Designing a minibinder against LALA0S03e03334g1_1

The target was LALA0S03e03334g1_1, from Lachancea.

Target sequence: MREGPIVHVLEDAGTLNYKPFWLASNDKLEESILEIFSFGRVKDVPEELRCEFTDRMWTKLRVLTILELFCRYRTISFAEVQVECELESAFEVEQLAMRVGKWVDFQIDQVNREIQVLRCYEGRDVYNGEKQLRLVRDVDTRLTLLEDLTAWKKRLENEI

Starting binder sequence: SEERRRRARELRKRFPEAKLTTVTDLLEFALSLSKRPDRFLEAADVLQEAIEILENDPAVQPTPQNFGLVQEYVEYARRRNQ

Predicted starting complex, target first:
């Protein structure tokens, strides 16, 4: 794993979408890691896989994790980022946030220790049931979105 | 699908001021309408178009931004009820 050609893709600063690699993988170990990079977060890495990660792979997964948070929420606390990305300090939160600046417009509020997300331009591809997930749980899907939109529509109709 | 295309054309005629090209566009417009009680039915119609696209066109992929717009509505609705 650590010496394979997929490692360079997993370490690449510019790659967001690992879903095509996940679908094409024939190796169980690679497929597991690609599932996490496609749909998961730092917390989804099981203990037995942690030794397979280079420092650059950890950095990349942290980038993908904070980007997922920024695409979903308008306001995120430093504490939430620290928990989700396994960071020890506010300085590390700020450094990590700067790495996603080409995909997201945001402002750091150091006084309140919060990040205000202004606009998210890009994010990872959404899971659509293409293959059975083995590691990532509670992932948002096409069906999840449809349920949420239906509930939004019904709420509007009921408030008339 | 013929009926769906007809409804899509009618929706675009009803809202010539809005960009309604993608699911993200539809959800952004629906969110803006959802903040105005006199336009809730219009917001519901725009959401129905987004729902029908996602139900019937597998080539159209959901994006993380789609979920963010849902969450923004949920938060807006929660604050308004307080």
């Amino acid at each position: 794993m650590r010496e394979g050609p997929i490692v360079h893709v997993l370490e690449d600063a510019g790659t967001l979408n690992y879903k095509p690699f996940w679908l094409a993988s024939n190796d169980k170990l690679e497929e597991s890691i690609l599932e996490i990079f496609s749909f998961g977060r730092v917390k989804d890495v099981p203990e037995e896989l942690r030794c397979e990660f280079t420092d650059r792979m950890w950095t990349k997964l942290r980038v993908l994790t904070i980007l997922e948070l920024f695409c979903r929420y308008r306001t995120i606390s430093f504490a939430e980022v620290q928990v989700e990305c396994e960071l020890e300090s506010a300085f590390e939160v700020e450094q990590l946030a700067m790495r996603v600046g080409k995909w997201v417009d945001f402002q750091i509020d150091q006084v309140n220790r919060e990040i205000q997300v202004l606009r998210c331009y890009e994010g990872r591809d959404v899971y659509n049931g293409e293959k059975q997930l083995r590691l990532v749980r509670d992932v948002d899907t096409r069906l999840t979105l449809l349920e949420d939109l239906t509930a939004w529509k019904k709420r509007l109709e009921n408030e008339i | 699908s013929e009926e769906r295309r007809r409804r899509a054309r009618e929706l675009r005629k009803r809202f010539p001021e809005a960009k309604l090209t993608t699911v993200t566009d539809l959800l952004e417009f629906a969110l803006s309408l959802s903040k105005r009680p006199d336009r809730f039915l219009e917001a519901a119609d725009v959401l129905q178009e987004a729902i029908e696209i996602l139900e019937n066109d597998p080539a159209v992929q959901p994006t993380p931004q789609n979920f963010g717009l849902v969450q923004e509505y949920v938060e807006y609705a929660r604050r308004r009820n307080q």

Every structure and every effect on binding described here was computed rather than measured.

Trial 1. Relative to the starting design, S34→I with L54→W made the binder a far poorer predicted partner for the target. Binder S34, in helix 2, had hydrogen-bonded to target W152, whereas isoleucine, lacking a hydroxyl, rested against target L156. In helix 3, binder W54 kept the backbone hydrogen bond to target R142 and the contact with L145, but traded L146 for packing against R142 and L149. Added bulk may have strained either site, and the two effects could not be separated.

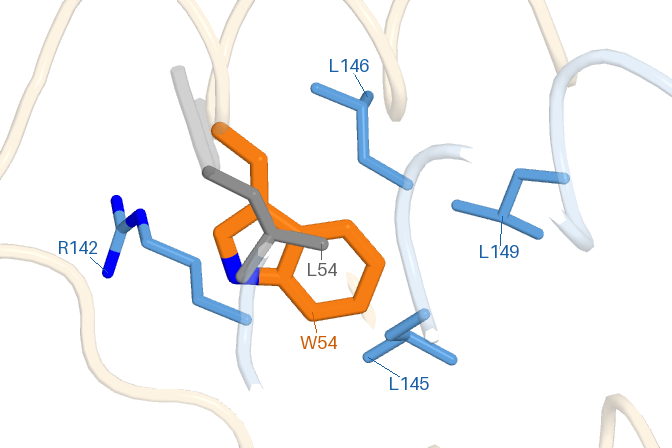
Binder L54→W beside target R142, L145, L146 and L149, with the old side chain gray, the new one orange and target residues blue. In every panel, a dashed line is a polar contact in that particular model; the text follows the consensus of the predictions, so the two can differ.

Trial 2. For F40→Y with A77→Y, the predicted change in binding was essentially none. Binder Y40, in helix 3, covered target L156, E159 and I160 just as phenylalanine had, in keeping with their shared ring. In helix 4, binder Y77 lay against target R155, which alanine had only grazed, while binder A44 lost touch with target E157. The starting design remained the running best.

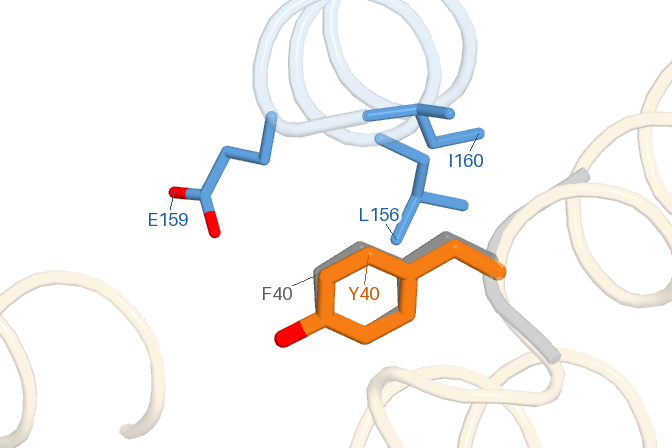
Binder F40→Y beside target L156, E159 and I160.

Trial 3. Introducing A43→V and F67→H gave looser predicted binding. Binder V43 made fuller contact with target L156 than alanine had. Binder F67, in helix 4, had spanned target R72, V126, D140, T144 and L145, and histidine retained only D140 and L145. The smaller, more polar ring probably filled this site less well, although the valine could have contributed. Neither replacement was kept.

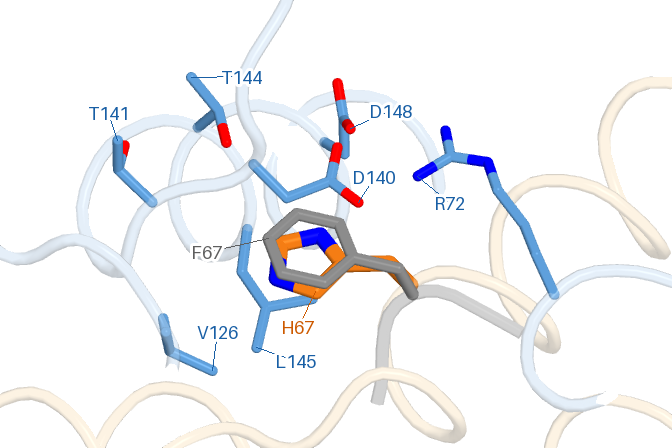
Binder F67→H among target residues including R72, V126, D140, T144 and L145.

Trial 4. A44→P and L54→F in the binder left predicted binding about as it was. Binder A44 had touched target E157, and proline added K153 and L156. Binder F54 preserved leucine's backbone bond to target R142 and its packing on L145 and L146, and also reached L149, while binder I51 lost target L146. This leucine-rich patch seemed to accept a phenyl ring, but the pair offered no advantage and was set aside.

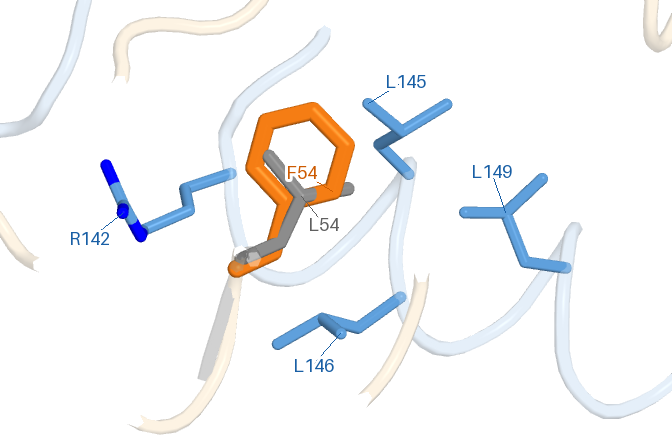
Binder L54→F beside target R142, L145, L146 and L149.

Trial 5. The A77→Y replacement, made alone, was neutral for predicted binding. As in trial 2, tyrosine settled against target R155, which had been almost beyond alanine's reach, and this time no other contact changed. An aromatic ring can lie favorably along an arginine, but that extra contact apparently added little here. The binder kept A77.

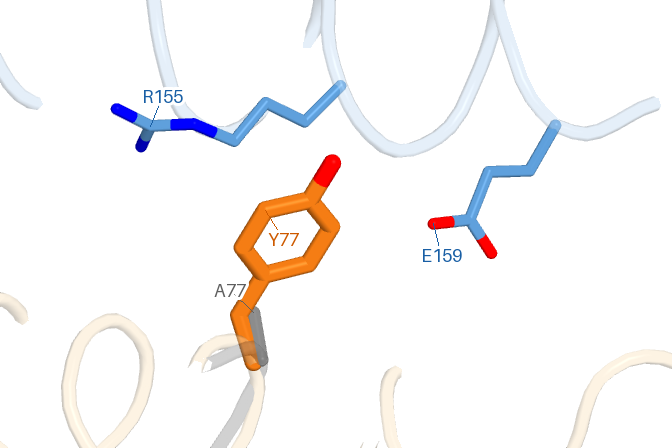
Binder A77→Y beside target R155 and E159.

Trial 6. Relative to the running best, L41→V with Q65→E made a roughly equivalent binder in the prediction. Binder V41 still reached target I160. Binder E65 stayed against target C120 but exchanged glutamine's hydrogen bond to the Y121 backbone for a salt bridge with target R74. Binder E28 also paired with target R119. The new charge pairs may simply have offset what was lost, and neither replacement was carried forward.

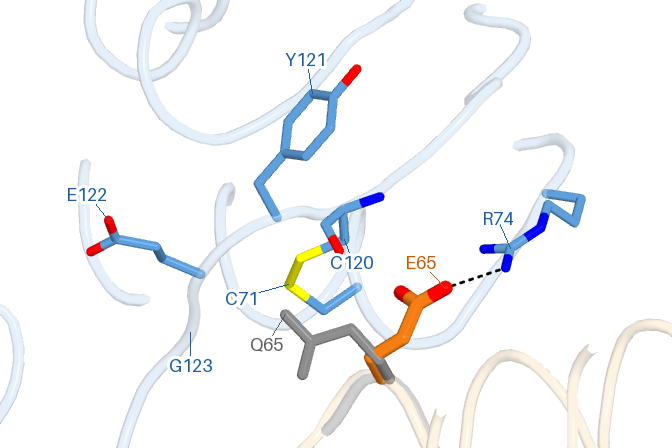
Binder Q65→E among target residues including R74, C120 and Y121.

Trial 7. For F40→T with I51→S, the computed difference in binding was negligible. Binder T40 held on to target L156 but gave up E159 and I160. Binder S51, also in helix 3, only brushed target L146 and L149, against which isoleucine had packed. The contacts did not explain why shedding so much nonpolar surface cost so little. The running best stayed unchanged.

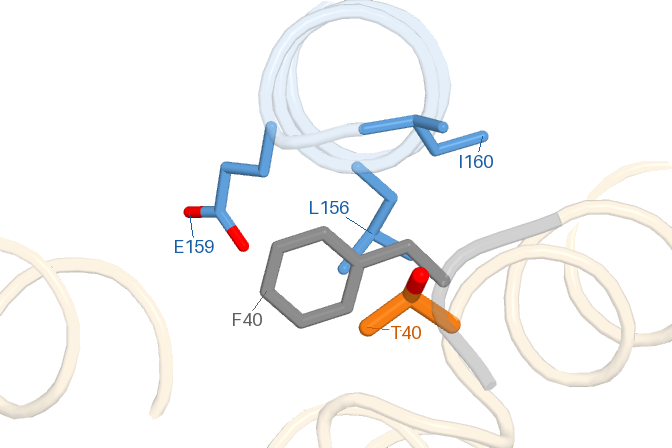
Binder F40→T beside target L156, E159 and I160.

Trial 8. With S34→L introduced, predicted binding became looser. Like isoleucine in trial 1, leucine gave up serine's hydrogen bond to target W152 and leaned on L156. Its neighbors in helix 2 suffered too: binder A30 and L31 came away from target W152, and binder L27 from target L149. Gains elsewhere, including a hydrogen bond from binder Q48 to target K153, did not compensate. The larger side chain plausibly kept helix 2 from sitting close to the target, and S34 was retained.

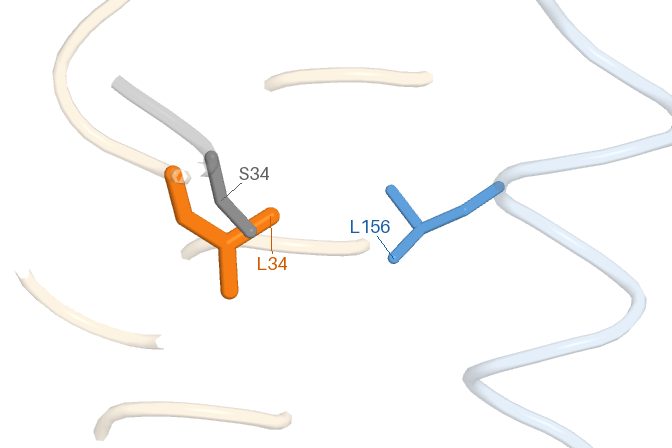
Binder S34→L beside target L156, with the old binder superimposed on the new pose.

Trial 9. The combination of F40→Y and A77→L was neutral for modelled binding. Binder Y40 again matched phenylalanine's contacts, and binder L77 reached target R155 more fully than alanine. Small shifts ran both ways: for example, binder Q65 gained a hydrogen bond to the target C120 backbone, while binder Y73 lost target L156. Enlarging position 77 thus showed no benefit with either an aromatic or an aliphatic side chain, and the pair was dropped.

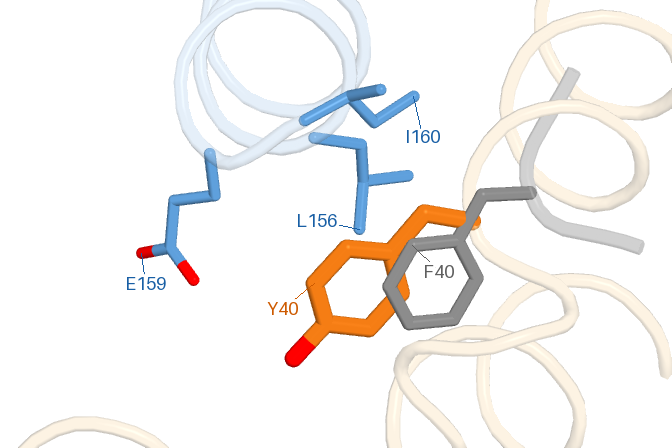
Binder F40→Y with target L156, E159 and I160.

Trial 10. Relative to the running best, P64→Q made a better predicted binder. Binder P64, near the start of helix 4, had touched target C71, G123, R124 and V126, while glutamine packed against only C71 and G123, so the contacts alone did not explain the gain. Proline restricts the backbone and lacks an amide hydrogen, and removing it may have let this segment settle more comfortably beside the target loop. The design carrying Q64 became the running best.

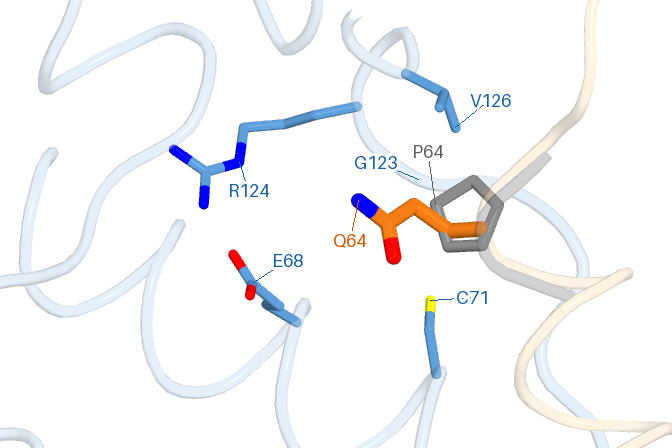
Binder P64→Q beside target E68, C71, G123, R124 and V126.

Trial 11. For F67→Y, the predicted change in binding was a decrease. Tyrosine kept target V126, D140 and L145 and gained a hydrogen bond to the T141 backbone, but lost phenylalanine's contacts with R72 and T144. Nearby, binder P62 parted from target V126. Because only a hydroxyl had been added, the site appeared sensitive to ring shape and polarity, with the new bond failing to repay the disturbed packing. The binder kept F67.

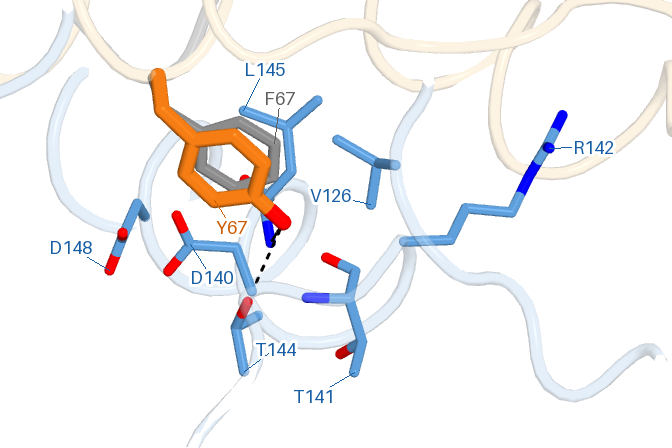
Binder F67→Y among target residues including V126, D140, T141, T144 and L145.

Trial 12. When D38→E was introduced, predicted binding held steady. Binder position 38 lay in the loop between helices 2 and 3, where neither aspartate nor glutamate made a lasting contact with the target. Lengthening this side chain while preserving its charge presumably gave the interface nothing to respond to. The replacement was not adopted.

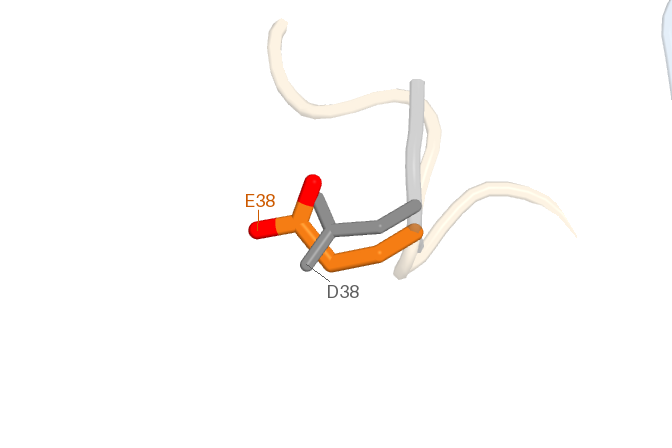
Binder D38→E, with no target residue near enough to be drawn.

Trial 13. L47→Y and Y73→E in the binder left computed binding much the same. Binder L47 had packed against target W152 and K153, whereas tyrosine touched L149, W152 and L156 and hydrogen-bonded to W152. Binder E73 abandoned the old ring's contacts with target W152, R155 and L156. Binder A30 and L31 also left target W152, and binder S34 lost its hydrogen bond there. The new tyrosine may have compensated, which suggested that the serine's bond was not indispensable. The running best stood.

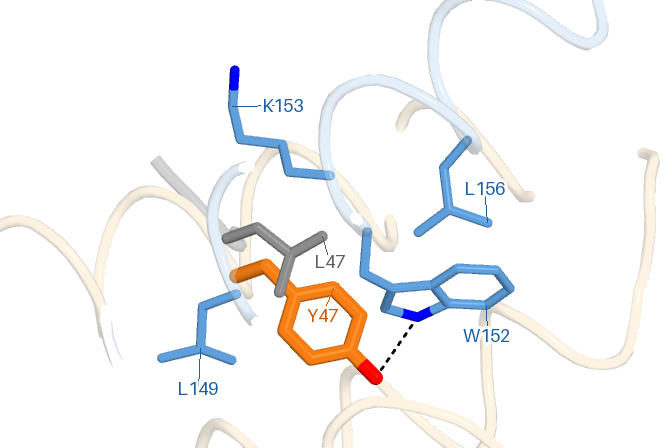
Binder L47→Y beside target L149, W152, K153 and L156.

Trial 14. The pairing of Q64→L with R80→L was neutral for predicted binding. Binder L64 kept target C71 and G123 and added R124 and V126. Binder L80 made no stable contact, removing both arginine's salt bridge with target E159 and its unfavorable closeness to the positive target R155, effects that may have cancelled. The apparent tolerance of leucine at 64 fitted the idea that removing proline had mattered more than adding glutamine. Neither replacement was kept.

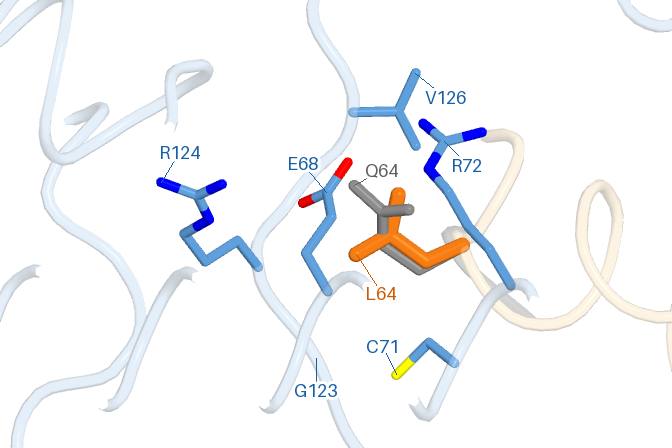
Binder Q64→L among target residues including C71, G123, R124 and V126.

Trial 15. Relative to the running best, I51→F made a far poorer predicted binder. Isoleucine had rested on target L146 and L149, and phenylalanine kept only L149. As in trial 8, binder L27 lost target L149, and binder A30 and L31 lost target W152. Since serine had been tolerated here in trial 7, excess bulk was the likelier problem, with the ring perhaps wedging the neighboring helix away from the target. The binder kept I51.

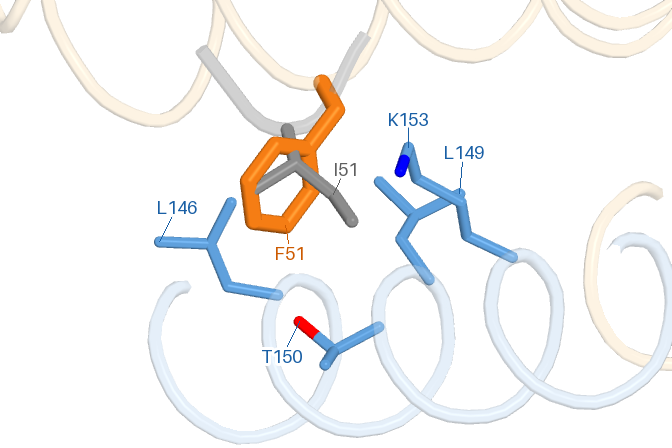
Binder I51→F beside target L146, L149, T150 and K153.

Trial 16. For G68→L with L69→P, the predicted change in binding was an increase. Binder G68, in helix 4, had scarcely met the target, but leucine packed against target C71, R72, Y73 and R74, and its backbone hydrogen-bonded to that of C71. Binder P69 sat against target W152, which the former leucine had only skimmed. The preceding loop also changed its contacts: binder Q61 hydrogen-bonded to target K19, and binder P62 left target L145 and formed a backbone bond with V126. Both the added packing and an adjusted backbone could have helped, and neither replacement was tested alone. Both joined Q64 in the new running best.

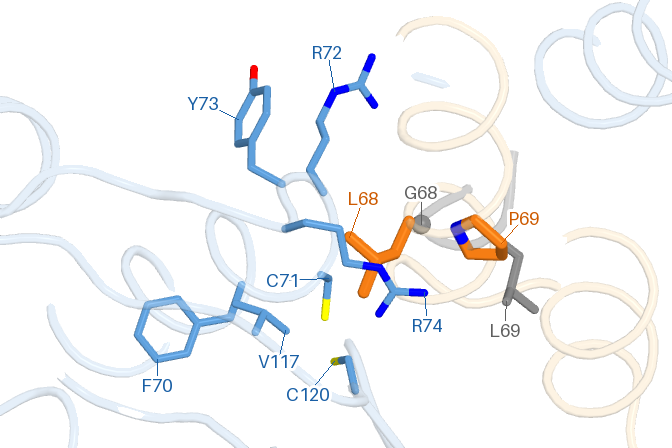
Binder G68→L and L69→P with target residues including C71, R72, Y73 and R74.

Trial 17. Introducing F67→I gave much looser predicted binding. In the running best, binder F67 lay against target D140, T144 and L145, but isoleucine reached only D140. The losses spread: binder L54 left target L145, binder Q64 left target C71, and binder P62 lost its backbone bond with target V126. Hydrophobicity alone therefore seemed insufficient, and the histidine and tyrosine trials likewise pointed to a preference for a flat, nonpolar ring. The replacement was rejected.

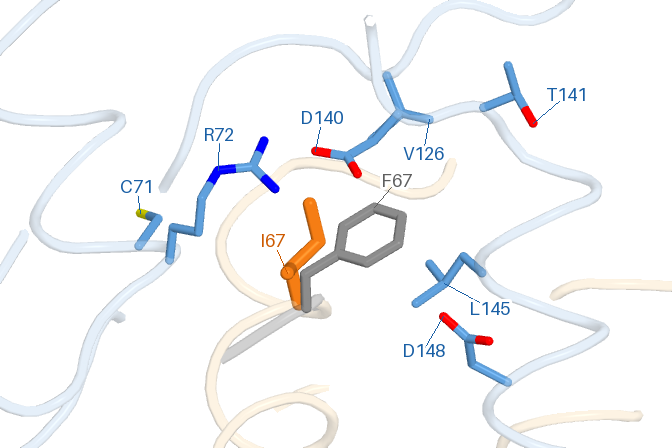
Binder F67→I among target residues including C71, V126, D140 and L145.

Trial 18. The Q64→S replacement was neutral for predicted binding. Binder Q64 by now touched target E68, C71 and R124 and hydrogen-bonded to R124, including backbone to backbone. Serine lost target E68 but preserved the other packing and the backbone pairing, and made a further bond to the R124 backbone. This again suggested that the main chain mattered more here than side-chain length. The binder kept Q64.

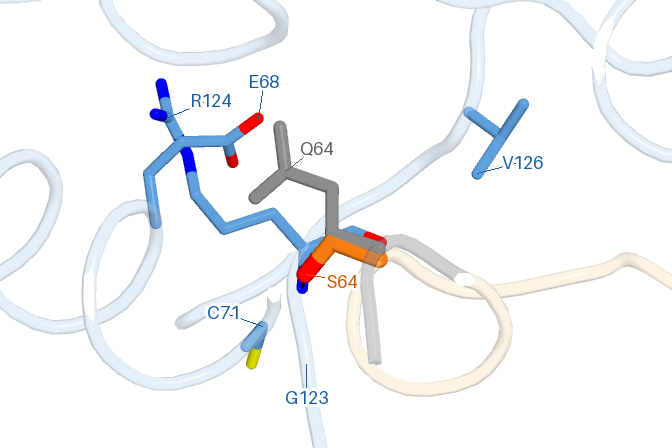
Binder Q64→S beside target E68, C71, G123, R124 and V126.

The best design overall came from trial 16 and carried P64→Q, G68→L and L69→P. It was predicted to bind far better than the starting design, and its interface was modelled with confidence.

Final binder sequence: SEERRRRARELRKRFPEAKLTTVTDLLEFALSLSKRPDRFLEAADVLQEAIEILENDPAVQPTQQNFLPVQEYVEYARRRNQ

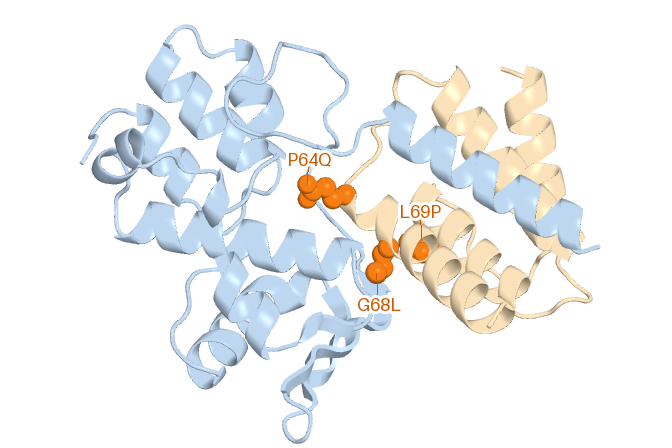
The whole final complex, with the target pale blue, the binder pale orange and the side chains that differ from the start as orange spheres.

The predictions favored a binder that engaged two neighboring surfaces. On the target helix bearing L145, L146, L149, W152 and L156, they favored close, largely nonpolar packing, supplied by binder L27, A30, L31, F40, L47, I51, L54, V70 and Y73. Fit appeared to matter more than size: binder position 34 did best as a small serine, and position 51 accepted isoleucine or serine. Leucine at 34 and phenylalanine at 51 were the replacements to avoid, as was isoleucine at 34 combined with tryptophan at 54. Leucine or phenylalanine served at 54.

The predicted gains came at the second surface, where the start of binder helix 4 and the loop before it met target C71 to R74 and C120 to V126. There the predictions favored a residue other than proline at binder position 64, free to pair its backbone with target R124, along with leucine at 68 and proline at 69 taken together. Between the two surfaces they favored phenylalanine at binder position 67, since every design with histidine, tyrosine or isoleucine there fared worse. The replacements tried at binder positions 38, 40, 41, 77 and 80, mostly made in pairs, brought little change, so those positions appeared to offer the most freedom.